The binder covers a stretch of helices and loops on an excisionase family DNA-binding protein from Actinomycetes, where exposed hydrophobic side chains lie beside an acidic segment near the N-terminus.

Target sequence: MTDATDAIDTEPWSRERIAALGPTTDVPTAASVLGIGAWTVYELIRRNEWDSTRVLRLGRRIRIPTQDLVRLLYALPVDEAPVVSAATTV

Starting antibody Fv: VH: EVQLVESGPSLVKPSQTLSLTCSVTGDSIIGRVWNWIRKFPGNKLEFMGYILSARLILYKPSLKSRISITRDTSKNQYFLQLNSVTAEDTATYYCARNRRMEEFDSQAMDYWGQGTSVTVSS VL: DIQMTQTTSSLSASLGDGITISCRASQDVDNYLNWYQQKPDGTVKLLIYYASNLQSGVPSRFSGSGSGTDYSLTISNLEQEDIATYFCQQSRFAVPTFGGGTKLEIK

This is the structural model for those sequences.
């Protein structure tokens, strides 16, 4: 049963809703998409321990590709294999 | 209705690996953050780690060398492995789901399992 | 780690009374402070999230307040079902931490 009848809980972001953000988004929005704290994402990026998505640096601004968020939420089992090298994906 | 149920052995010998399963019904584990928490004798709660997917797992740093959290989406289950256990790992272990609300995303845990008691003893 | 302190480990009160449970963080948690109820049977429920927001299905006699390092859970019109242990928890930082709990007994 879904939470639709009495839910205050937020449904996971659909692919369509993520796509509507555009090709990249900021860290707070990415954290909201993933259901984790923005502070956590910033801290892991700062410590060079964030390898879950690509990180695009535009001066002091940090952008997260929305395609990477889709892959984190909706990847097929084969796509869940860990990336063991470099903090970037291709 | 969302339900989480922990399962696994109630007794584990020192130096062995503790393996627990959280079975989730009423919700998909895809697209949410799922936690492991334990409660020691004396009522101290400790966060152990969470998983969103294989590429997004967070562990408490003090446990990082001996903890593993994984999931099986086809079974709607996620798992805890804790290696090299000692008597200090004796606790009740809980699985819990992160709540999400876009405006007030507090990372609160809105559904918990009933807990499973694990004793580490010779 | 952010230390969460609940200085009162147990309280006794009568049906119909109001009580307040305090929680103090060792650092500012910016309202990322949640309250949980654990019943004697072990069942855990979320009561309050983000310092003052009532979780769906929780009676309105529960309320949360505070800011910075000092937070409170207030329960008015105590009922028998409120016998439980209450935990605060900060979620501002990557590793959440919990208070030691406050056990409520009804006389």
């Amino acid at each position: 049963m879904t939470d639709a009848t009495d839910a205050i809980d937020t449904e996971p972001w659909s692919r369509e809703r993520i796509a509507a953000l555009g090709p990249t988004t900021d860290v707070p929005t990415a954290a909201s998409v993933l259901g984790i704290g923005a502070w956590t994402v910033y801290e892991l990026i700062r410590r060079n321990e964030w390898d879950s998505t690509r990180v695009l640096r535009l001066g002091r601004r940090i952008r997260i590709p929305t395609q990477d968020l889709v892959r984190l939420l909706y990847a097929l089992p084969v796509d869940e294999a860990p990336v063991v090298s470099a903090a970037t994906t291709v | 209705e969302v339900q989480l149920v922990e399962s696994g052995p109630s007794l584990v010998k020192p130096s062995q690996t503790l393996s627990l399963t959280c079975s989730v019904t009423g919700d998909s584990i895809i697209g949410r953050v799922w936690n492991w928490i334990r409660k020691f004798p004396g009522n101290k709660l400790e966060f152990m780690g969470y998983i969103l997917s294989a590429r997004l797992i967070l562990y408490k740093p003090s446990l990082k060398s001996r903890i593993s959290i994984t999931r099986d989406t086809s079974k709607n289950q996620y798992f805890l492995q804790l290696n090299s256990v000692t008597a200090e790992d004796t606790a009740t272990y809980y699985c819990a789901r992160n709540r999400r609300m876009e405006e007030f995303d507090s990372q609160a845990m809105d559904y918990w399992g009933q807990g499973t008691s694990v004793t580490v003893s010779s | 780690d952010i230390q969460m302190t609940q200085t009162t480990s147990s309280l006794s009160a009568s049906l119909g009374d109001g009580i307040t449970i305090s929680c103090r963080a060792s650092q500012d948690v910016d309202n990322y402070l949640n309250w949980y109820q654990q019943k004697p049977d072990g069942t855990v429920k979320l009561l309050i999230y983000y310092a003052s927001n009532l979780q769906s299905g929780v009676p309105s006699r529960f309320s949360g307040s505070g800011s910075g390092t000092d937070y409170s859970l207030t329960i008015s019109n105590l009922e028998q079902e409120d016998i439980a242990t209450y935990f605060c928890q900060q979620s501002r930082f990557a590793v959440p931490t919990f208070g030691g709990g406050t056990k409520l007994e009804i006389k």

All structures and binding outcomes here are computed predictions, not measurements. Numbering runs sequentially along each chain, without an antibody scheme.

Round 1 tests heavy-chain Tyr50→Gln + Leu52→Tyr + Asp110→Arg. Tyr50 rests on target Ile36, Leu52 meets target Leu34 and Leu73, and Asp110 lies near the like-charged target Asp9. The variant ranks far worse than the starting design. It has no reliable pose; disturbed hydrophobic packing may outweigh any relief of repulsion.

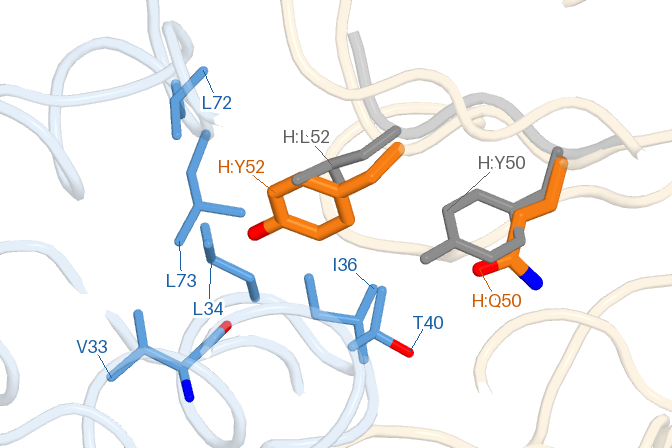
Heavy-chain Leu52→Tyr and Tyr50→Gln near target Leu34, Ile36 and Leu73, with old side chains gray, new ones orange and target residues blue. These views use one predicted model apiece and draw its polar contacts as dashes; the description keeps to bonds found in a majority of the models.

In round 2, heavy-chain Arg97→Glu replaces a salt-bridge partner of target Asp9. Predicted binding is far weaker. The model cannot place the binder confidently, plausibly because attraction has become repulsion.

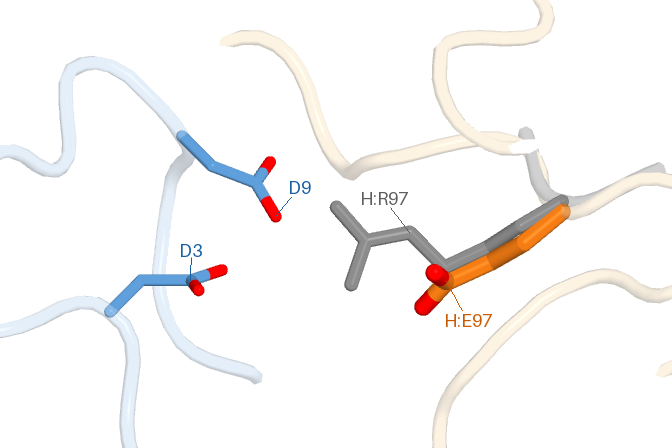
Heavy-chain Arg97→Glu with target Asp3 and Asp9.

Round 3 combines heavy-chain Tyr50→Ala + Arg97→Phe + light-chain Phe93→Leu. The first two touch target Ile36 and Asp9 respectively, while Phe93 has no consistent partner. The modelled interface deteriorates sharply. No clear pose emerges, and lost packing or the lost salt bridge could be responsible.

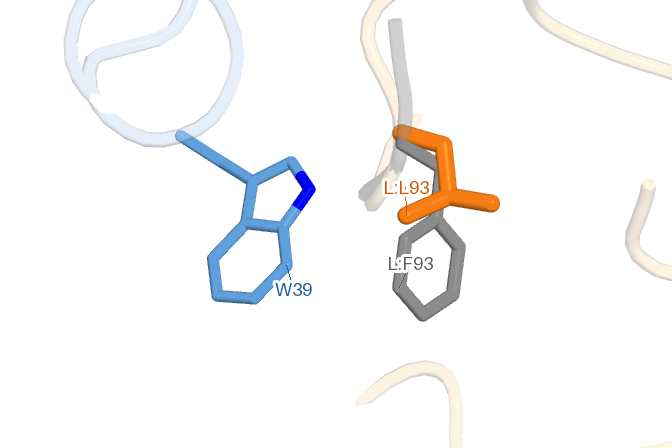
Light-chain Phe93→Leu beside target Trp39.

Round 4 makes heavy-chain Leu56→Ile, where leucine nestles against target Trp50, Ser52 and Leu72. By the model, this variant is far less likely to bind. Its placement is uncertain, but since the two residues are isomers, the site probably depends on shape, with branching next to the backbone fitting poorly.

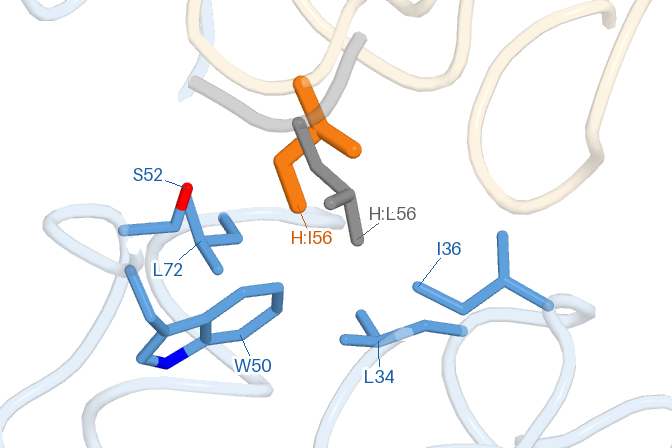
Heavy-chain Leu56→Ile among target Trp50, Ser52 and Leu72.

Round 5 brings heavy-chain Arg32→Ala + Ser53→Arg + Gln107→Trp. Arg32 pairs with target Asp9, Ser53 grazes target Leu72, and Gln107 lies on target Ile36 and Gly37, hydrogen-bonding to the backbone at Gly35 and Gly37. The set is expected to hurt badly. With no dependable pose, lost polar contacts and added bulk are both suspects.

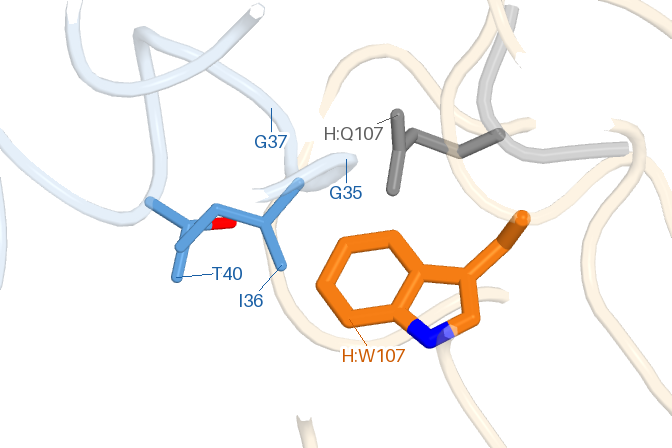
Heavy-chain Gln107→Trp beside target Gly35, Ile36 and Gly37.

Round 6 tries heavy-chain Gly31→Pro + Arg100→Tyr + Glu103→Ser. Gly31 brushes target Leu73, Arg100 lies on target Pro12 and Gly35 with a backbone hydrogen bond to Thr10, and Glu103 has no steady partner. The variant ranks better and becomes the working design.

Pro31 now packs against target Pro12, Leu73 and Tyr74. Tyr100 spreads over target Thr10 through Trp13, Ser32, Val33 and Gly35, hydrogen-bonding to Trp13 and the Ser32 backbone, while Ser103 just reaches Ser32. Heavy-chain Ile30 and Arg32 also gain packing on target Tyr74 and Pro12 respectively. The rings probably bury more surface, though no single mutation can be credited.

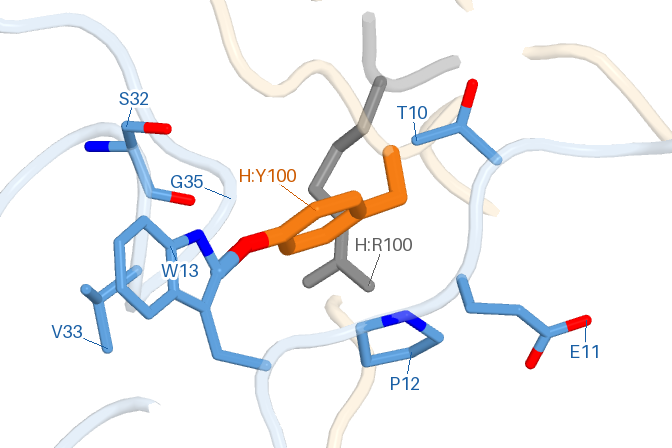
Heavy-chain Arg100→Tyr with target Thr10 through Trp13, Ser32 and Gly35.

Round 7 applies heavy-chain Ile30→Val + Ser53→Asp + Arg55→Ala. Ile30 leans on target Tyr74, and Ser53 skims target Leu72 and Glu80. Arg55 makes a backbone hydrogen bond to target Ser52 and lies against the like-charged target Arg71. Predicted binding falls far below the working design's. The pose is unresolved; trimmed packing or a new acid near Glu80 might explain it.

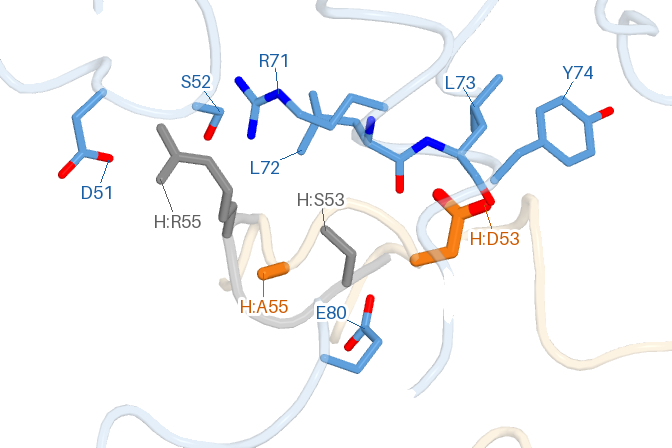
Heavy-chain Arg55→Ala and Ser53→Asp near target Ser52, Arg71, Leu72 and Glu80.

Round 8 introduces heavy-chain Pro31→Ile + Glu102→Ala + Gln107→Phe. Pro31 contacts target Pro12, Leu73 and Tyr74, and Gln107 covers target Ile36 and Gly37. Glu102 forms a salt bridge with target Arg17 and a backbone hydrogen bond to Ser32. This design ranks far worse. It finds no convincing pose, perhaps through loss of the salt bridge or of proline's rigidity.

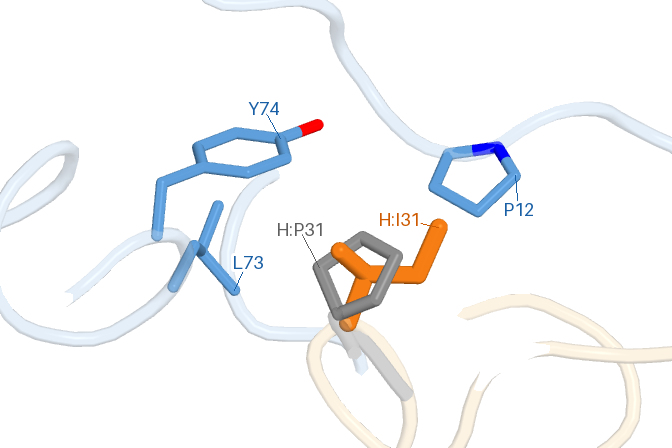
Heavy-chain Pro31→Ile with target Pro12, Leu73 and Tyr74.

Round 9 isolates heavy-chain Ser53→Gly, at a residue only lightly touching target Leu72 and Glu80. The model makes binding much less likely. No trustworthy pose remains, and such faint contacts do not explain why; serine may help hold the shape of CDR-H2.

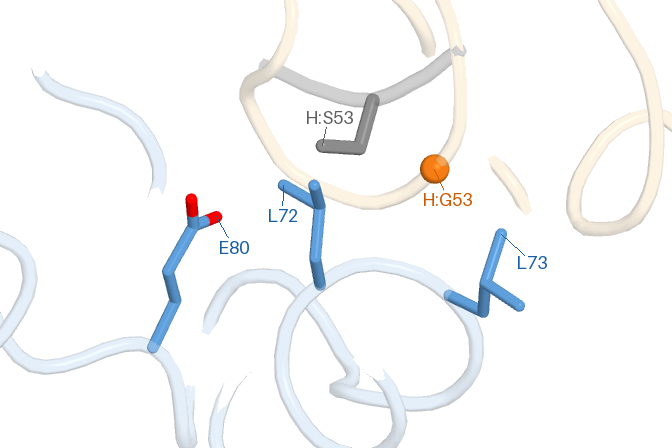
Heavy-chain Ser53→Gly near target Leu72, Leu73 and Glu80.

Round 10 joins heavy-chain Tyr50→Phe + Ser53→Arg + Tyr100→Glu. Tyr50 sits on target Ile36, Ser53 borders target Leu72 and Glu80, and Tyr100 spans the target's Thr10 to Trp13 loop and the Ser32 region. The modelled interface deteriorates severely. Docking is uncertain, possibly because an acid replaces a ring beside target Glu11, though position 53 also changes.

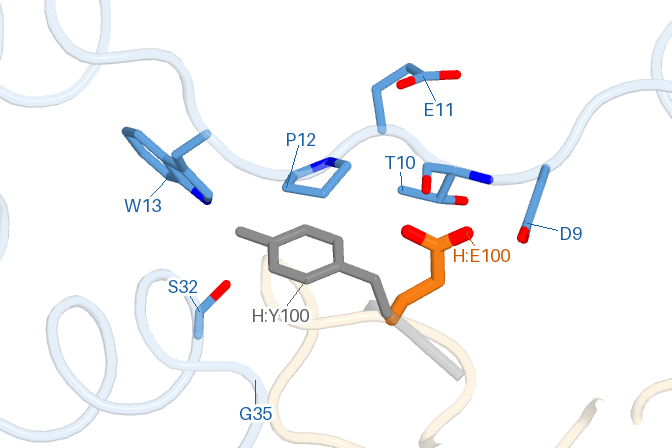
Heavy-chain Tyr100→Glu beside target Asp9 through Trp13.

In round 11, heavy-chain Ile30→Trp enlarges a residue resting on target Tyr74. The mutation is expected to hurt greatly. The model settles on no pose, suggesting that the indole is too bulky here.

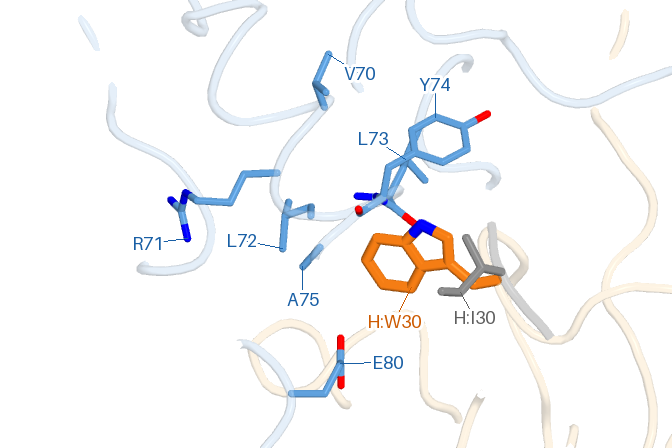
Heavy-chain Ile30→Trp near target Leu73 and Tyr74.

Round 12 makes heavy-chain Gln107→Glu, where glutamine now only packs on target Ile36 and Gly37. Predicted binding is stronger, and the mutation is carried forward.

Glu107 keeps the Ile36 contact and hydrogen-bonds to the Gly37 backbone, probably because a carboxylate is a good acceptor for a backbone NH. Heavy-chain Val33 gains target Ile36, and heavy-chain Met101 gains packing on target Ser32 and a backbone hydrogen bond to Trp13. In exchange, heavy-chain Arg32 leaves target Pro12, and heavy-chain Tyr100 loses its Trp13 packing and Ser32 hydrogen bond.

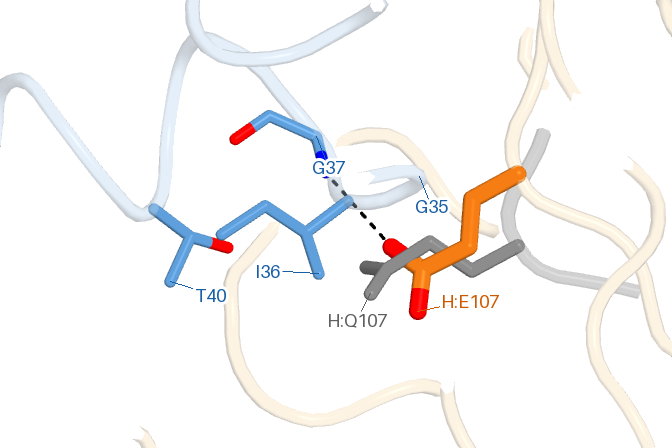
Heavy-chain Gln107→Glu with target Gly35, Ile36 and Gly37.

Round 13 combines heavy-chain Tyr50→Leu + Phe104→Tyr + light-chain Arg92→Ser. Tyr50 packs on target Ile36, while Phe104 and Arg92 merely graze target Ser32 and Trp39 respectively. The modelled interface improves, and all three enter the working design.

Leu50 and Ser92 keep their predecessors' contacts. Tyr104 packs on target Asp26 and Pro28 and hydrogen-bonds to Asp26, and both it and heavy-chain Asp105 make backbone hydrogen bonds to target Ser32. The added hydroxyl is a plausible contributor, but it is not tested alone.

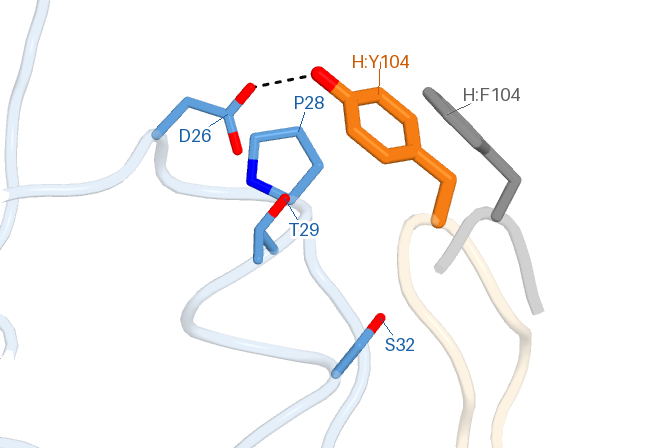
Heavy-chain Phe104→Tyr with target Asp26, Pro28 and Ser32.

Round 14 tests heavy-chain Leu50→Tyr + Tyr100→Trp + light-chain Ser56→Asp. Leu50 touches target Ile36, Tyr100 lines target Thr10 through Pro12 with a backbone hydrogen bond to Thr10, and Ser56 brushes target Ala7. The variant ranks worse.

Tyr50 still meets Ile36, Trp100 extends to target Asp9 but loses the hydrogen bond, and Asp56 has no regular contact. The pose shifts, separating heavy-chain Pro31 from target Pro12 and heavy-chain Leu58 from target Leu44. The larger rings may nudge the binder out of position.

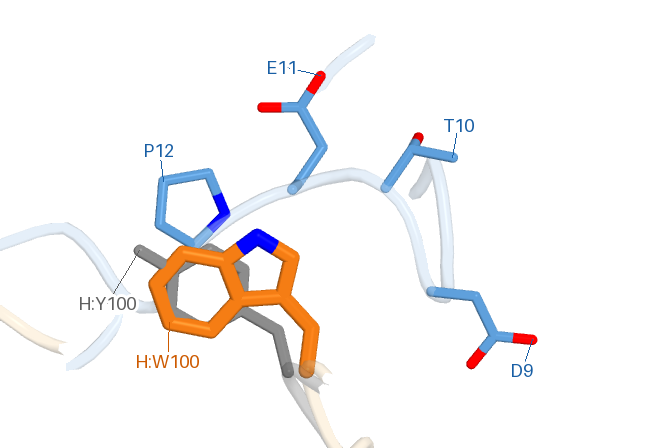
Heavy-chain Tyr100→Trp along target Asp9 through Pro12.

Round 15 applies heavy-chain Val33→Ser + Ala54→Ser + Tyr104→Trp. Val33 contacts target Gly35 and Ile36, Ala54 rests on target Glu80, and Tyr104 engages target Asp26, Pro28 and Ser32. Predicted binding weakens greatly. The binder adopts a different pose, with Trp104 on target Arg61, Ser54 skimming target Thr29 and Ser33 lacking a steady partner. Losing the hydroxyl and valine's packing may undermine the earlier arrangement.

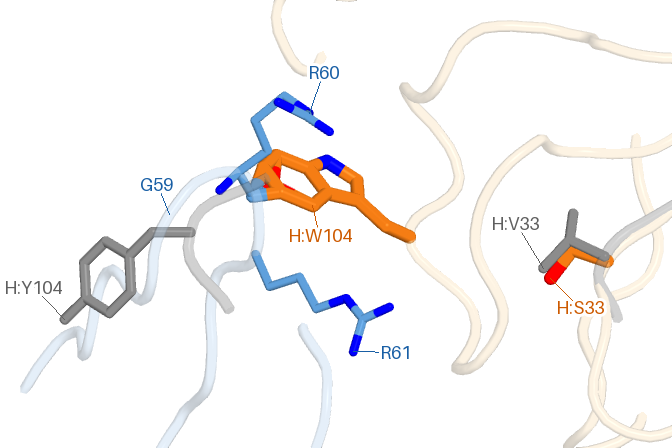
Heavy-chain Tyr104→Trp and Val33→Ser with target Gly59, Arg60 and Arg61.

Round 16 tries heavy-chain Arg32→Leu + Leu56→His + light-chain Ser92→Gly. Arg32 by now has no consistent contact, Leu56 lies against target Trp50 and Ser52, and Ser92 grazes target Trp39. The result is far less likely to bind, by the model. No reliable pose appears; histidine may fit leucine's site poorly, as isoleucine seems to.

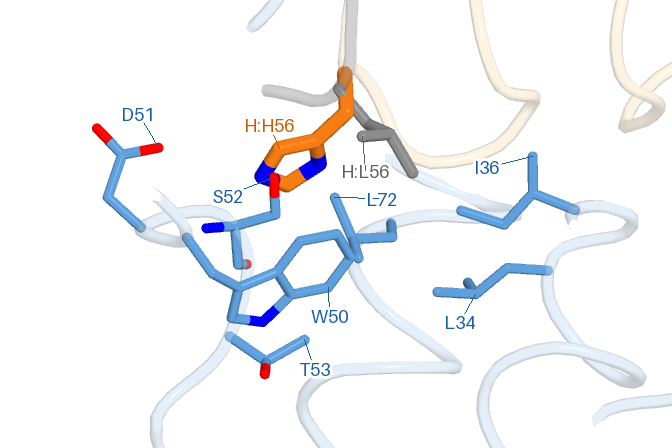
Heavy-chain Leu56→His near target Trp50, Ser52 and Leu72.

The best design is that of round 13, which ranks far better than the start and has a confidently predicted interface. It carries heavy-chain Gly31→Pro + Tyr50→Leu + Arg100→Tyr + Glu103→Ser + Phe104→Tyr + Gln107→Glu + light-chain Arg92→Ser.

Final sequence: VH: EVQLVESGPSLVKPSQTLSLTCSVTGDSIIPRVWNWIRKFPGNKLEFMGLILSARLILYKPSLKSRISITRDTSKNQYFLQLNSVTAEDTATYYCARNRYMESYDSEAMDYWGQGTSVTVSS VL: DIQMTQTTSSLSASLGDGITISCRASQDVDNYLNWYQQKPDGTVKLLIYYASNLQSGVPSRFSGSGSGTDYSLTISNLEQEDIATYFCQQSSFAVPTFGGGTKLEIK

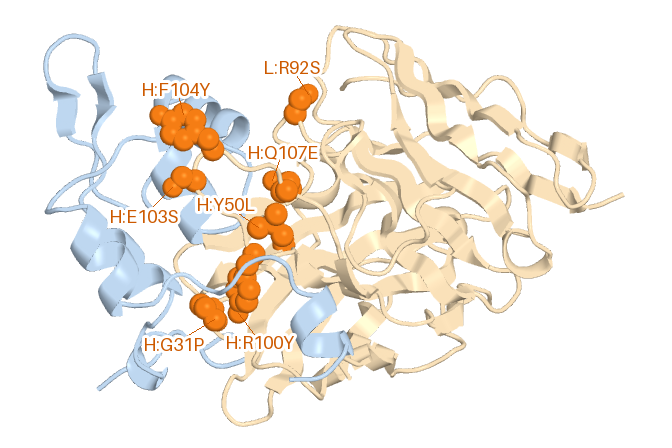
The final complex, with the target pale blue, the binder pale orange and side chains that differ from the start as orange spheres.

The predictions favor closely fitted nonpolar residues over the target's hydrophobic face. Heavy-chain Ile30 and Pro31 cover target Tyr74, Val33 and Leu50 cover target Ile36, Leu52 meets target Leu34, Leu72 and Leu73, and Leu56 meets target Trp50. Light-chain Phe93 and Ala94 lie on target Trp39.

In heavy-chain CDR-H3, they favor tyrosine at 100 along target Thr10 to Pro12, tyrosine at 104 by target Asp26, and glutamates at 102 and 107 for target Arg17 and the Gly37 backbone. Of these, only Glu107 is tested alone. Heavy-chain Ser53, which ends up hydrogen-bonded to the target's Leu72 backbone, is worth keeping.

Single mutations at heavy-chain positions argue against tryptophan at 30, glycine at 53, isoleucine at 56 and glutamate at 97. Tryptophan at 100 or 104 and aromatics at 107 also fare poorly in the model, although only in combination with other mutations.